Student: The target is the Ubiquitin 3 binding protein But2 C-terminal domain-containing protein from Sphaerobolus stellatus.

Target sequence: MHFQLSTILSLSILAVSTMASPQFLPGPGVTLSFADGTTEHFPFDTCIPSAEDGLGSTVTFATFSEAVICTLFNQADCDGTVSVPVPFPPIVPVPNPFVAGFIVNSATCSSV

Starting binder: NKEELKEIALEIYEKESNKAIKIAIKILEKIQGKSPKLVKKVRKLNIEILTKIYEIYLEILEEIDN

The two are predicted to dock like this:
């Protein structure tokens, strides 16, 4: 019933930017919340770049505008060793989703 | 106190979500490329599990506030 912590944070950022229109939701993609309190939005099918200490240590939550599969990479620029595709639900603020058997330095996500 | 309980609930939510993701990865590593239909079912199941974990977390927060 309280469906609002991470989702509201993402929507509030867009709502402030677009309050004159009901189109305040982020477009298709992934919205990342970082440990320093900042957020960033990435379109699907693009490479989500490494944070300074890797995605797994700096991302606190991710929300996905649609159900997705993501591929996780151990090097920057979506290079090196890859994970199997990992599924995530739409809208749900997933805590630190970039967990693998290696340090994750980039990722790509595609809608399913 | 309510704030302490909410911090515990958040910690549980984070840990249970990460466990579900790691388990899904291990299962998918074993079946990827061998059974496309089973892979689809496991992916769908993992999505449903992560959604359910979040719903339970929200219910716990509601109980704490009441």
């Amino acid at each position: 019933m309280h469906f609002q912590l991470s989702t509201i944070l993402s929507l509030s950022i867009l709502a402030v930017s677009t309050m004159a229109s009901p189109q305040f939701l982020p477009g298709p993609g992934v919205t990342l919340s970082f440990a320093d309190g900042t957020t960033e939005h990435f379109p699907f099918d693009t490479c989500i770049p490494s944070a300074e200490d890797g995605l797994g240590s700096t991302v606190t939550f991710a929300t996905f505008s649609e159900a997705v599969i993501c591929t996780l990479f151990n090097q920057a620029d979506c290079d090196g060793t890859v994970s199997v595709p990992v599924p995530f639900p739409p809208i749900v603020p997933v805590p630190n989703p970039f967990v693998a058997g290696f340090i994750v330095n980039s990722a790509t996500c595609s809608s399913v | 106190n309510k704030e302490e309980l909410k911090e515990i609930a958040l910690e549980i939510y984070e840990k249970e979500s990460n466990k579900a993701i790691k388990i899904a990865i291990k299962i998918l590593e074993k079946i990827q490329g061998k059974s496309p239909k089973l892979v689809k079912k496991v992916r769908k199941l993992n999505i449903e599990i992560l959604t359910k974990i979040y719903e339970i977390y929200l219910e716990i927060l509601e109980e704490i506030d009441n």

Every structure and binding outcome here comes from computer prediction rather than measurement.

The first round is N18F, in the binder's first helix, where N18 grazes the target's P95, N96 and V99. What does it do to the interaction?

Tutor: It is predicted to loosen it. No reliable binding arrangement emerges, perhaps because a large, nonpolar ring suits this target loop poorly.

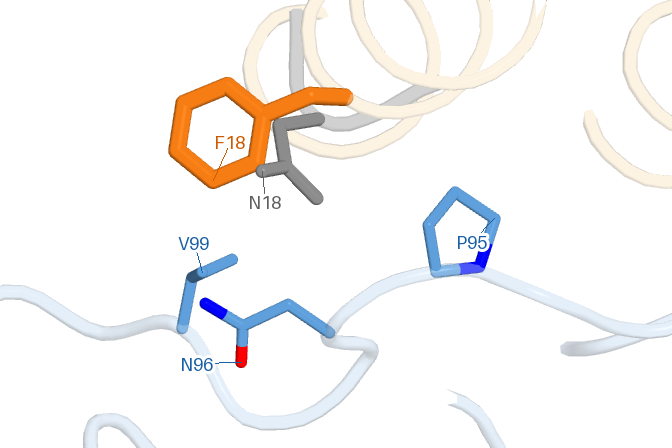
N18F beside the target's P95, N96 and V99, with the old side chain gray, the new one orange and target residues blue. Throughout, dashed lines are the polar contacts of just the one model drawn; only those that persist from model to model count as bonds in the text.

Student: Is N18H, at that same lightly touching position, favourable or unfavourable for binding?

Tutor: Favourable, by prediction, so it becomes the best design so far. H18 hydrogen-bonds to the backbone of the target's P95 and N96 and rests against V99. Histidine probably suits the spot by combining a flat surface with polar ring nitrogens.

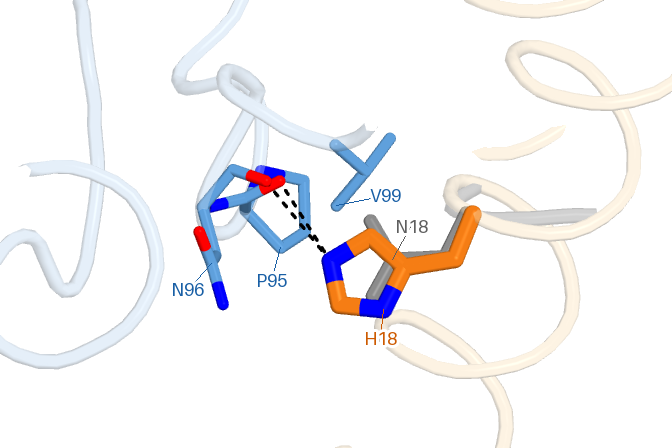
N18H with the target's P95, N96 and V99.

Student: Q32, in the binder's loop, lies against the target's V84. After Q32I, does it bind more or less avidly?

Tutor: Much less avidly, the prediction suggests. The binder shifts, and I32 only brushes the target's P85. A side chain that branches close to the backbone may fit this loop badly.

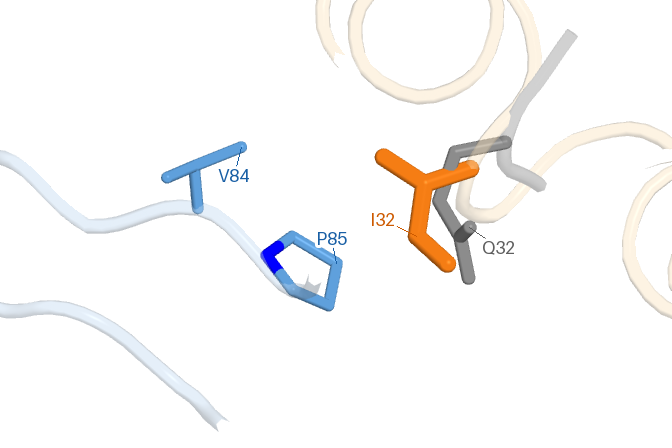
Q32I with the target's V84 and P85.

Student: E14, in the first helix, touches the target's P95. Should I worry that E14Y might wreck binding?

Tutor: Yes, binding is predicted to worsen sharply. Y14 still touches P95, so the contacts don't explain the drop.

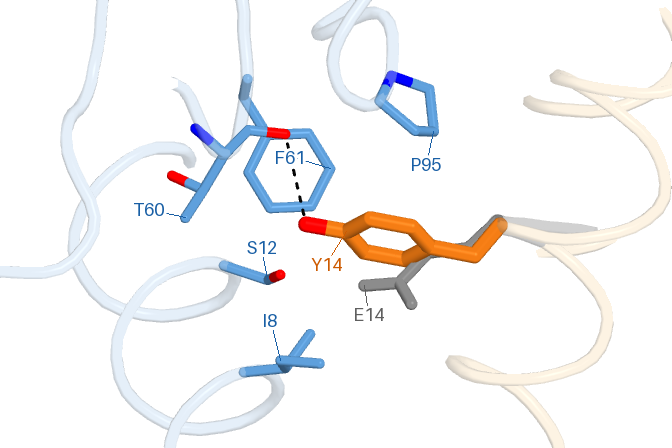
E14Y, with the old binder laid onto the new pose, near the target's F61 and P95.

Student: E29, later in that helix, rests on the target's V84. What does E29R do to the interaction?

Tutor: It loosens it greatly in the model, leaving no dependable placement for the binder. Reversing the charge may matter, though a contact with uncharged valine doesn't show why.

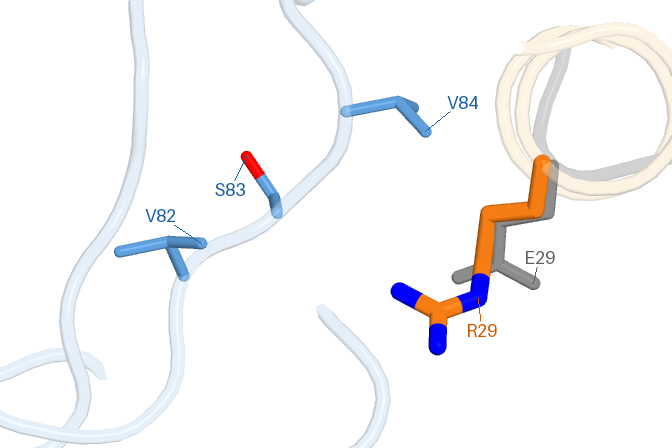
E29R, laid onto the earlier design's pose, near the target's V82, S83 and V84.

Student: Y54, in the binder's second helix, leans on the target's V92 and P93. Is Y54H favourable or unfavourable?

Tutor: The prediction is strongly unfavourable, and the complex becomes uncertain. The smaller, more polar ring probably covers those nonpolar residues less well.

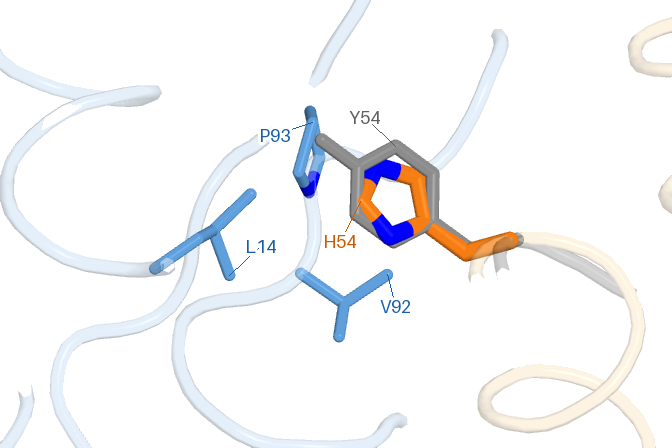
Y54H near the target's V92 and P93.

Student: Y13, in the first helix, touches the target's F61 and P95 and hydrogen-bonds to the backbone of P93. Is binding more or less avid after Y13F?

Tutor: Far less avid, by prediction. F13 keeps the F61 and P95 contacts but lacks the hydrogen bond, and the binder's H18 loses touch with V99. Since only the hydroxyl is removed, that group likely helps anchor the helix.

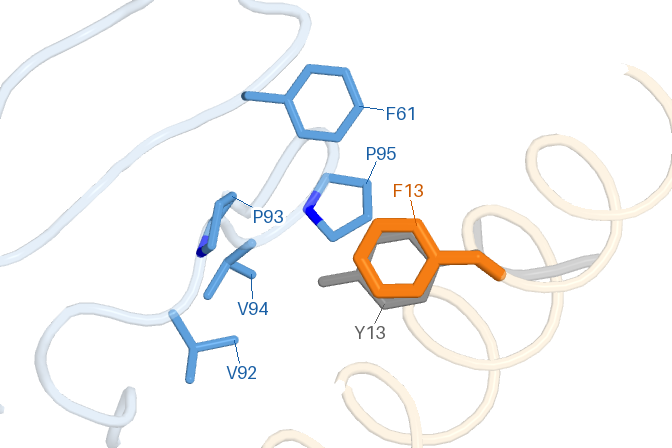
Y13F with the target's F61, P93 and P95.

Student: Back to the binder's E29, against the target's V84. Could E29F damage binding?

Tutor: Yes, it is expected to weaken it. F29 still meets V84, so being more hydrophobic brings no evident benefit. Both replacements here remove a negative charge, but the contacts leave the cause open.

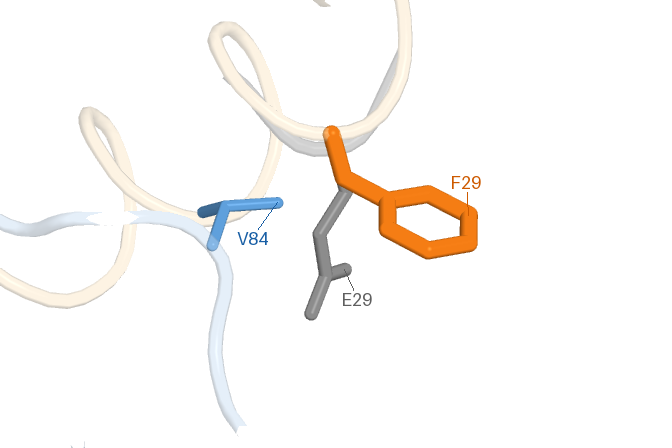
E29F with the target's V84.

Student: What does Y13D do, replacing the tyrosine that holds the target's P93 backbone and touches F61 and P95?

Tutor: It is predicted to loosen the interaction severely, with no trustworthy fit remaining. Aspartate is short, has no ring and normally cannot donate a hydrogen bond, so it probably does neither of tyrosine's jobs.

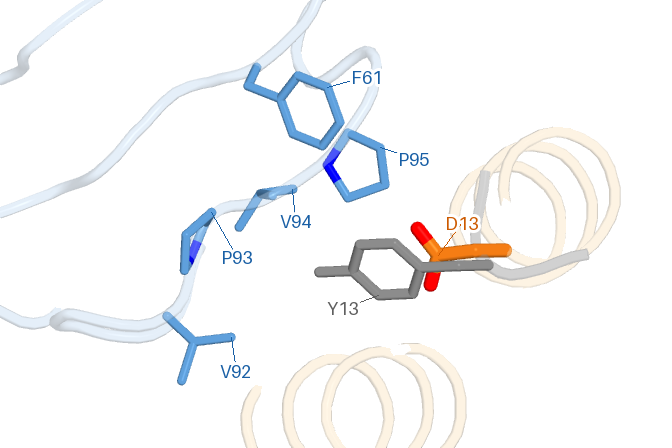
Y13D near the target's F61, P93 and P95.

Student: R43, in the second helix, lies against the target's I69 and P87. How does R43N rate for binding?

Tutor: It is computed to be favourable, and joins H18 in the best design so far. N43 keeps P87 and gives up I69, while the binder's I21 gains the target's P97. A shorter side chain may let the helices settle more comfortably.

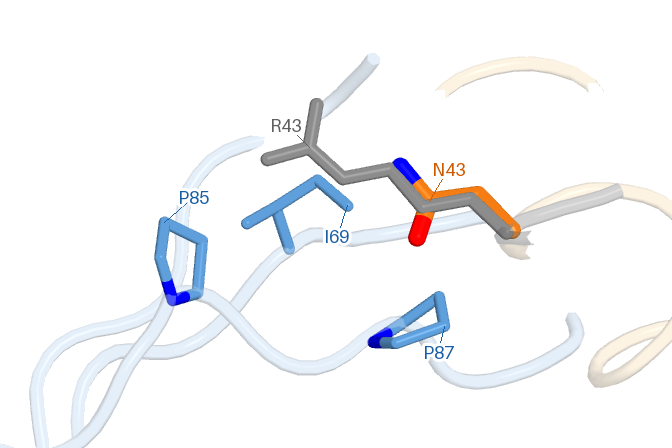
R43N with the target's I69, P85 and P87.

Student: Nearby, the binder's N46 touches the target's P87 and hydrogen-bonds to its backbone. More or less avid after N46S?

Tutor: More avid, the model suggests, so S46 is carried forward too. Yet it merely skims P87, the hydrogen bond disappears, and the binder's T51 leaves the target's V92. The contacts don't account for the gain, but that bond appears dispensable.

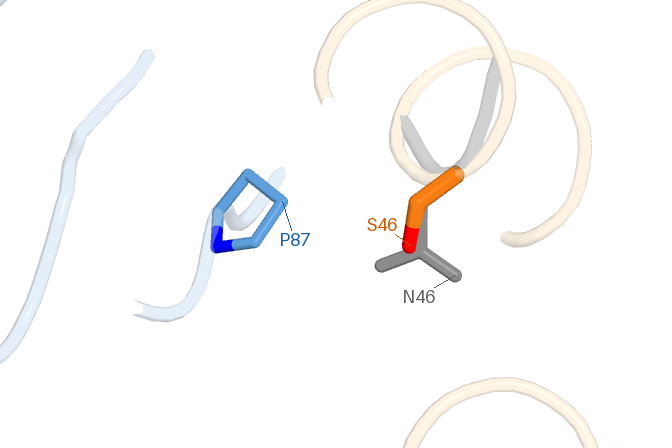
N46S with the target's P87.

Student: The binder's H18 bonds to the backbone of the target's P95 and N96 and touches V99. Should returning to asparagine, H18N, worry me?

Tutor: Yes, predicted binding declines. N18 bonds to P95 but lacks the N96 and V99 contacts, and the binder's L10 loses a contact it has with the target's F61. Asparagine seems to do only part of histidine's work.

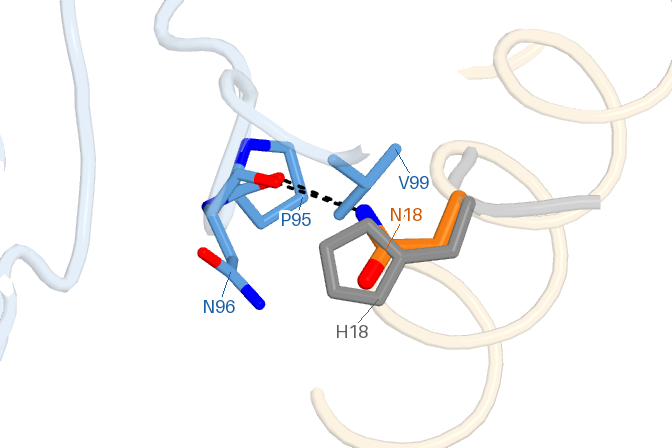
H18N with the target's P95, N96 and V99.

Student: And what does H18I do, replacing that same histidine against P95, N96 and V99?

Tutor: It loosens the modelled interaction drastically. I18 hardly reaches P95 and N96, while the binder's L10 and I21 lose the target's F61 and P97, respectively. Like phenylalanine, isoleucine has no side-chain hydrogen-bonding group, which this position appears to need.

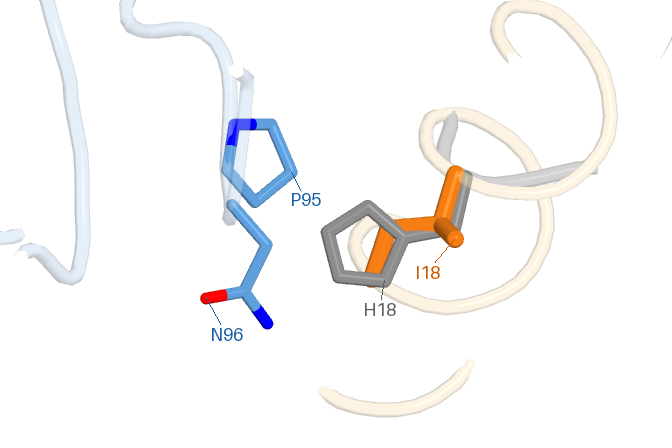
H18I, with the old binder laid onto the new pose, beside the target's P95 and N96.

Student: The binder's N43 rests on the target's P87. Is N43F favourable or unfavourable?

Tutor: Unfavourable, according to the prediction. F43 reaches the target's I69, P85 and P87, and the binder's L28 picks up V84, so wider contact need not help. Bulk here may disturb how the helix sits.

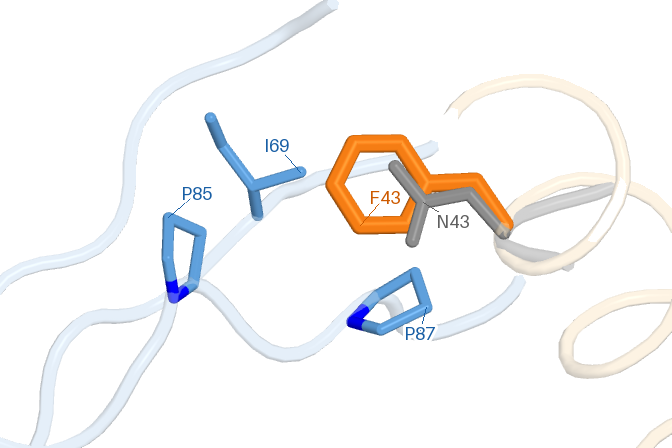
N43F with the target's I69, P85 and P87.

Student: I21, in the first helix, nestles against the target's F88, P97 and V99. After I21N, is binding more or less avid?

Tutor: Much less avid in the model. N21 hydrogen-bonds to the P97 backbone but gives up the nonpolar packing. Elsewhere on the binder, H18 loses its backbone bonds and L10 leaves F61, while E14 meets F61 and L28 meets P87. Isoleucine probably seats the helix so that its neighbours line up.

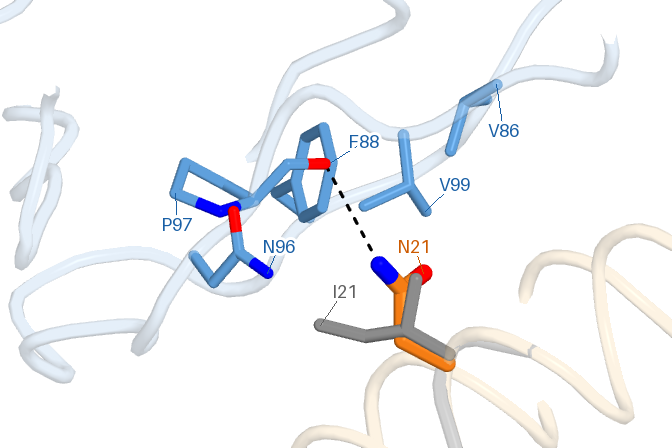
I21N, with the old binder laid onto the new pose, near the target's F88, P97 and V99.

Student: N43R puts arginine back where the binder's asparagine touches the target's P87. Might that harm binding?

Tutor: Yes, binding is expected to weaken. R43 touches I69 and P87 again. With serine now at 46, the compact asparagine is still preferred, consistent with bulk being unhelpful here.

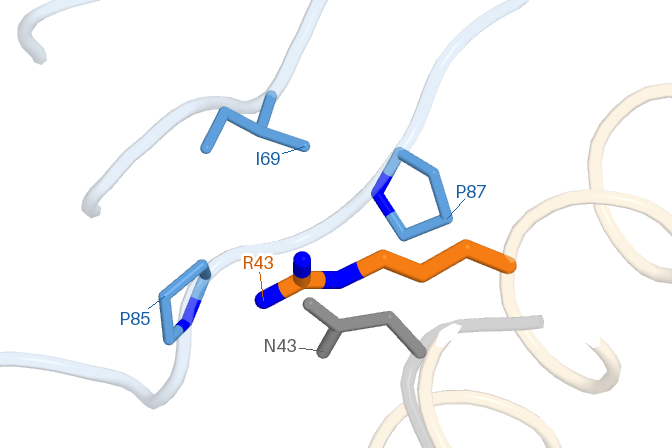
N43R with the target's I69, P85 and P87.

Student: The binder's Y13 still bonds to the target's P93 backbone and lies against P95. What does Y13L do to the interaction?

Tutor: The prediction is that it loosens it. L13 touches F61 and P95 but, like the other replacements here, forms no bond to P93, the likely shared weakness. Its penalty is milder than phenylalanine's, though the two start from different designs.

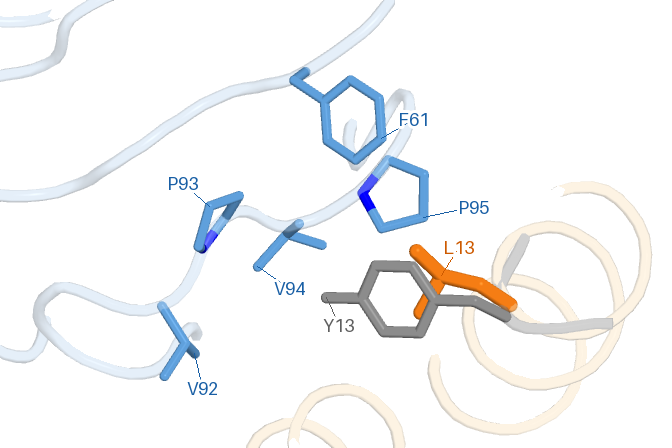
Y13L with the target's F61, P93 and P95.

Student: L50, in the second helix, sits against the target's P89. Is L50E favourable or unfavourable?

Tutor: Highly unfavourable, by prediction. E50 still touches P89 and the binder's N43 gains I69, but L10 loses F61 and I21 loses P97. A charge against the nonpolar proline ring is probably costly.

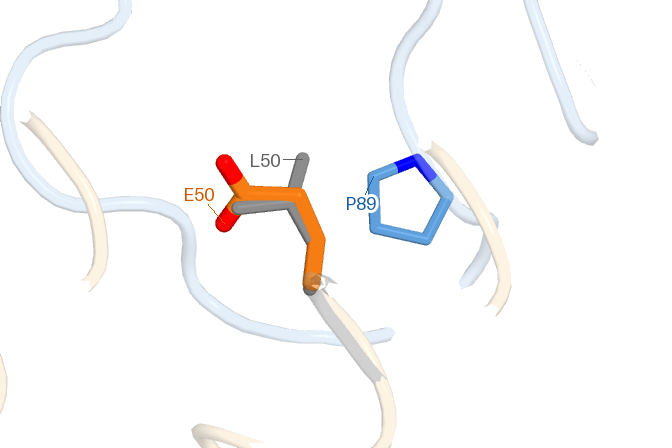
L50E, with the old binder laid onto the new pose, beside the target's P89.

Student: Which design comes out best overall?

Tutor: The one carrying N18H/R43N/N46S. It is predicted to bind far better than the starting design, with a confidently modelled interface.

Final sequence: NKEELKEIALEIYEKESHKAIKIAIKILEKIQGKSPKLVKKVNKLSIEILTKIYEIYLEILEEIDN

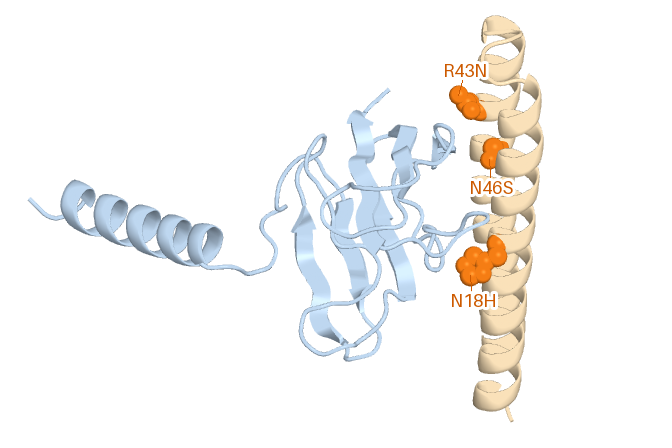
The whole final complex, with the target pale blue, the binder pale orange and side chains that differ from the start as orange spheres.

Student: So what does this target want from a binder?

Tutor: The predictions favour nonpolar cover over its proline-rich stretch from V84 to V99, with well-placed hydrogen bonds to its backbone. On the binder's first helix, that means tyrosine at 13 to bond with P93, histidine at 18 to bond with P95 and N96, and hydrophobic I21 against F88, P97 and V99. On the second, they favour nonpolar L50 against P89 and the large ring of Y54 over V92 and P93. The binder's I25 and I47 also make contact, but are untested.

Near the target's P87, compact polar residues are preferred: asparagine at binder position 43 and serine at 46. E14, E29 and Q32 beat the alternatives tried, for less certain reasons. The predictions argue against bulk at 43, purely nonpolar side chains at 18, removing the hydroxyl at 13, and trading the packing at 21, 50 or 54 for greater polarity.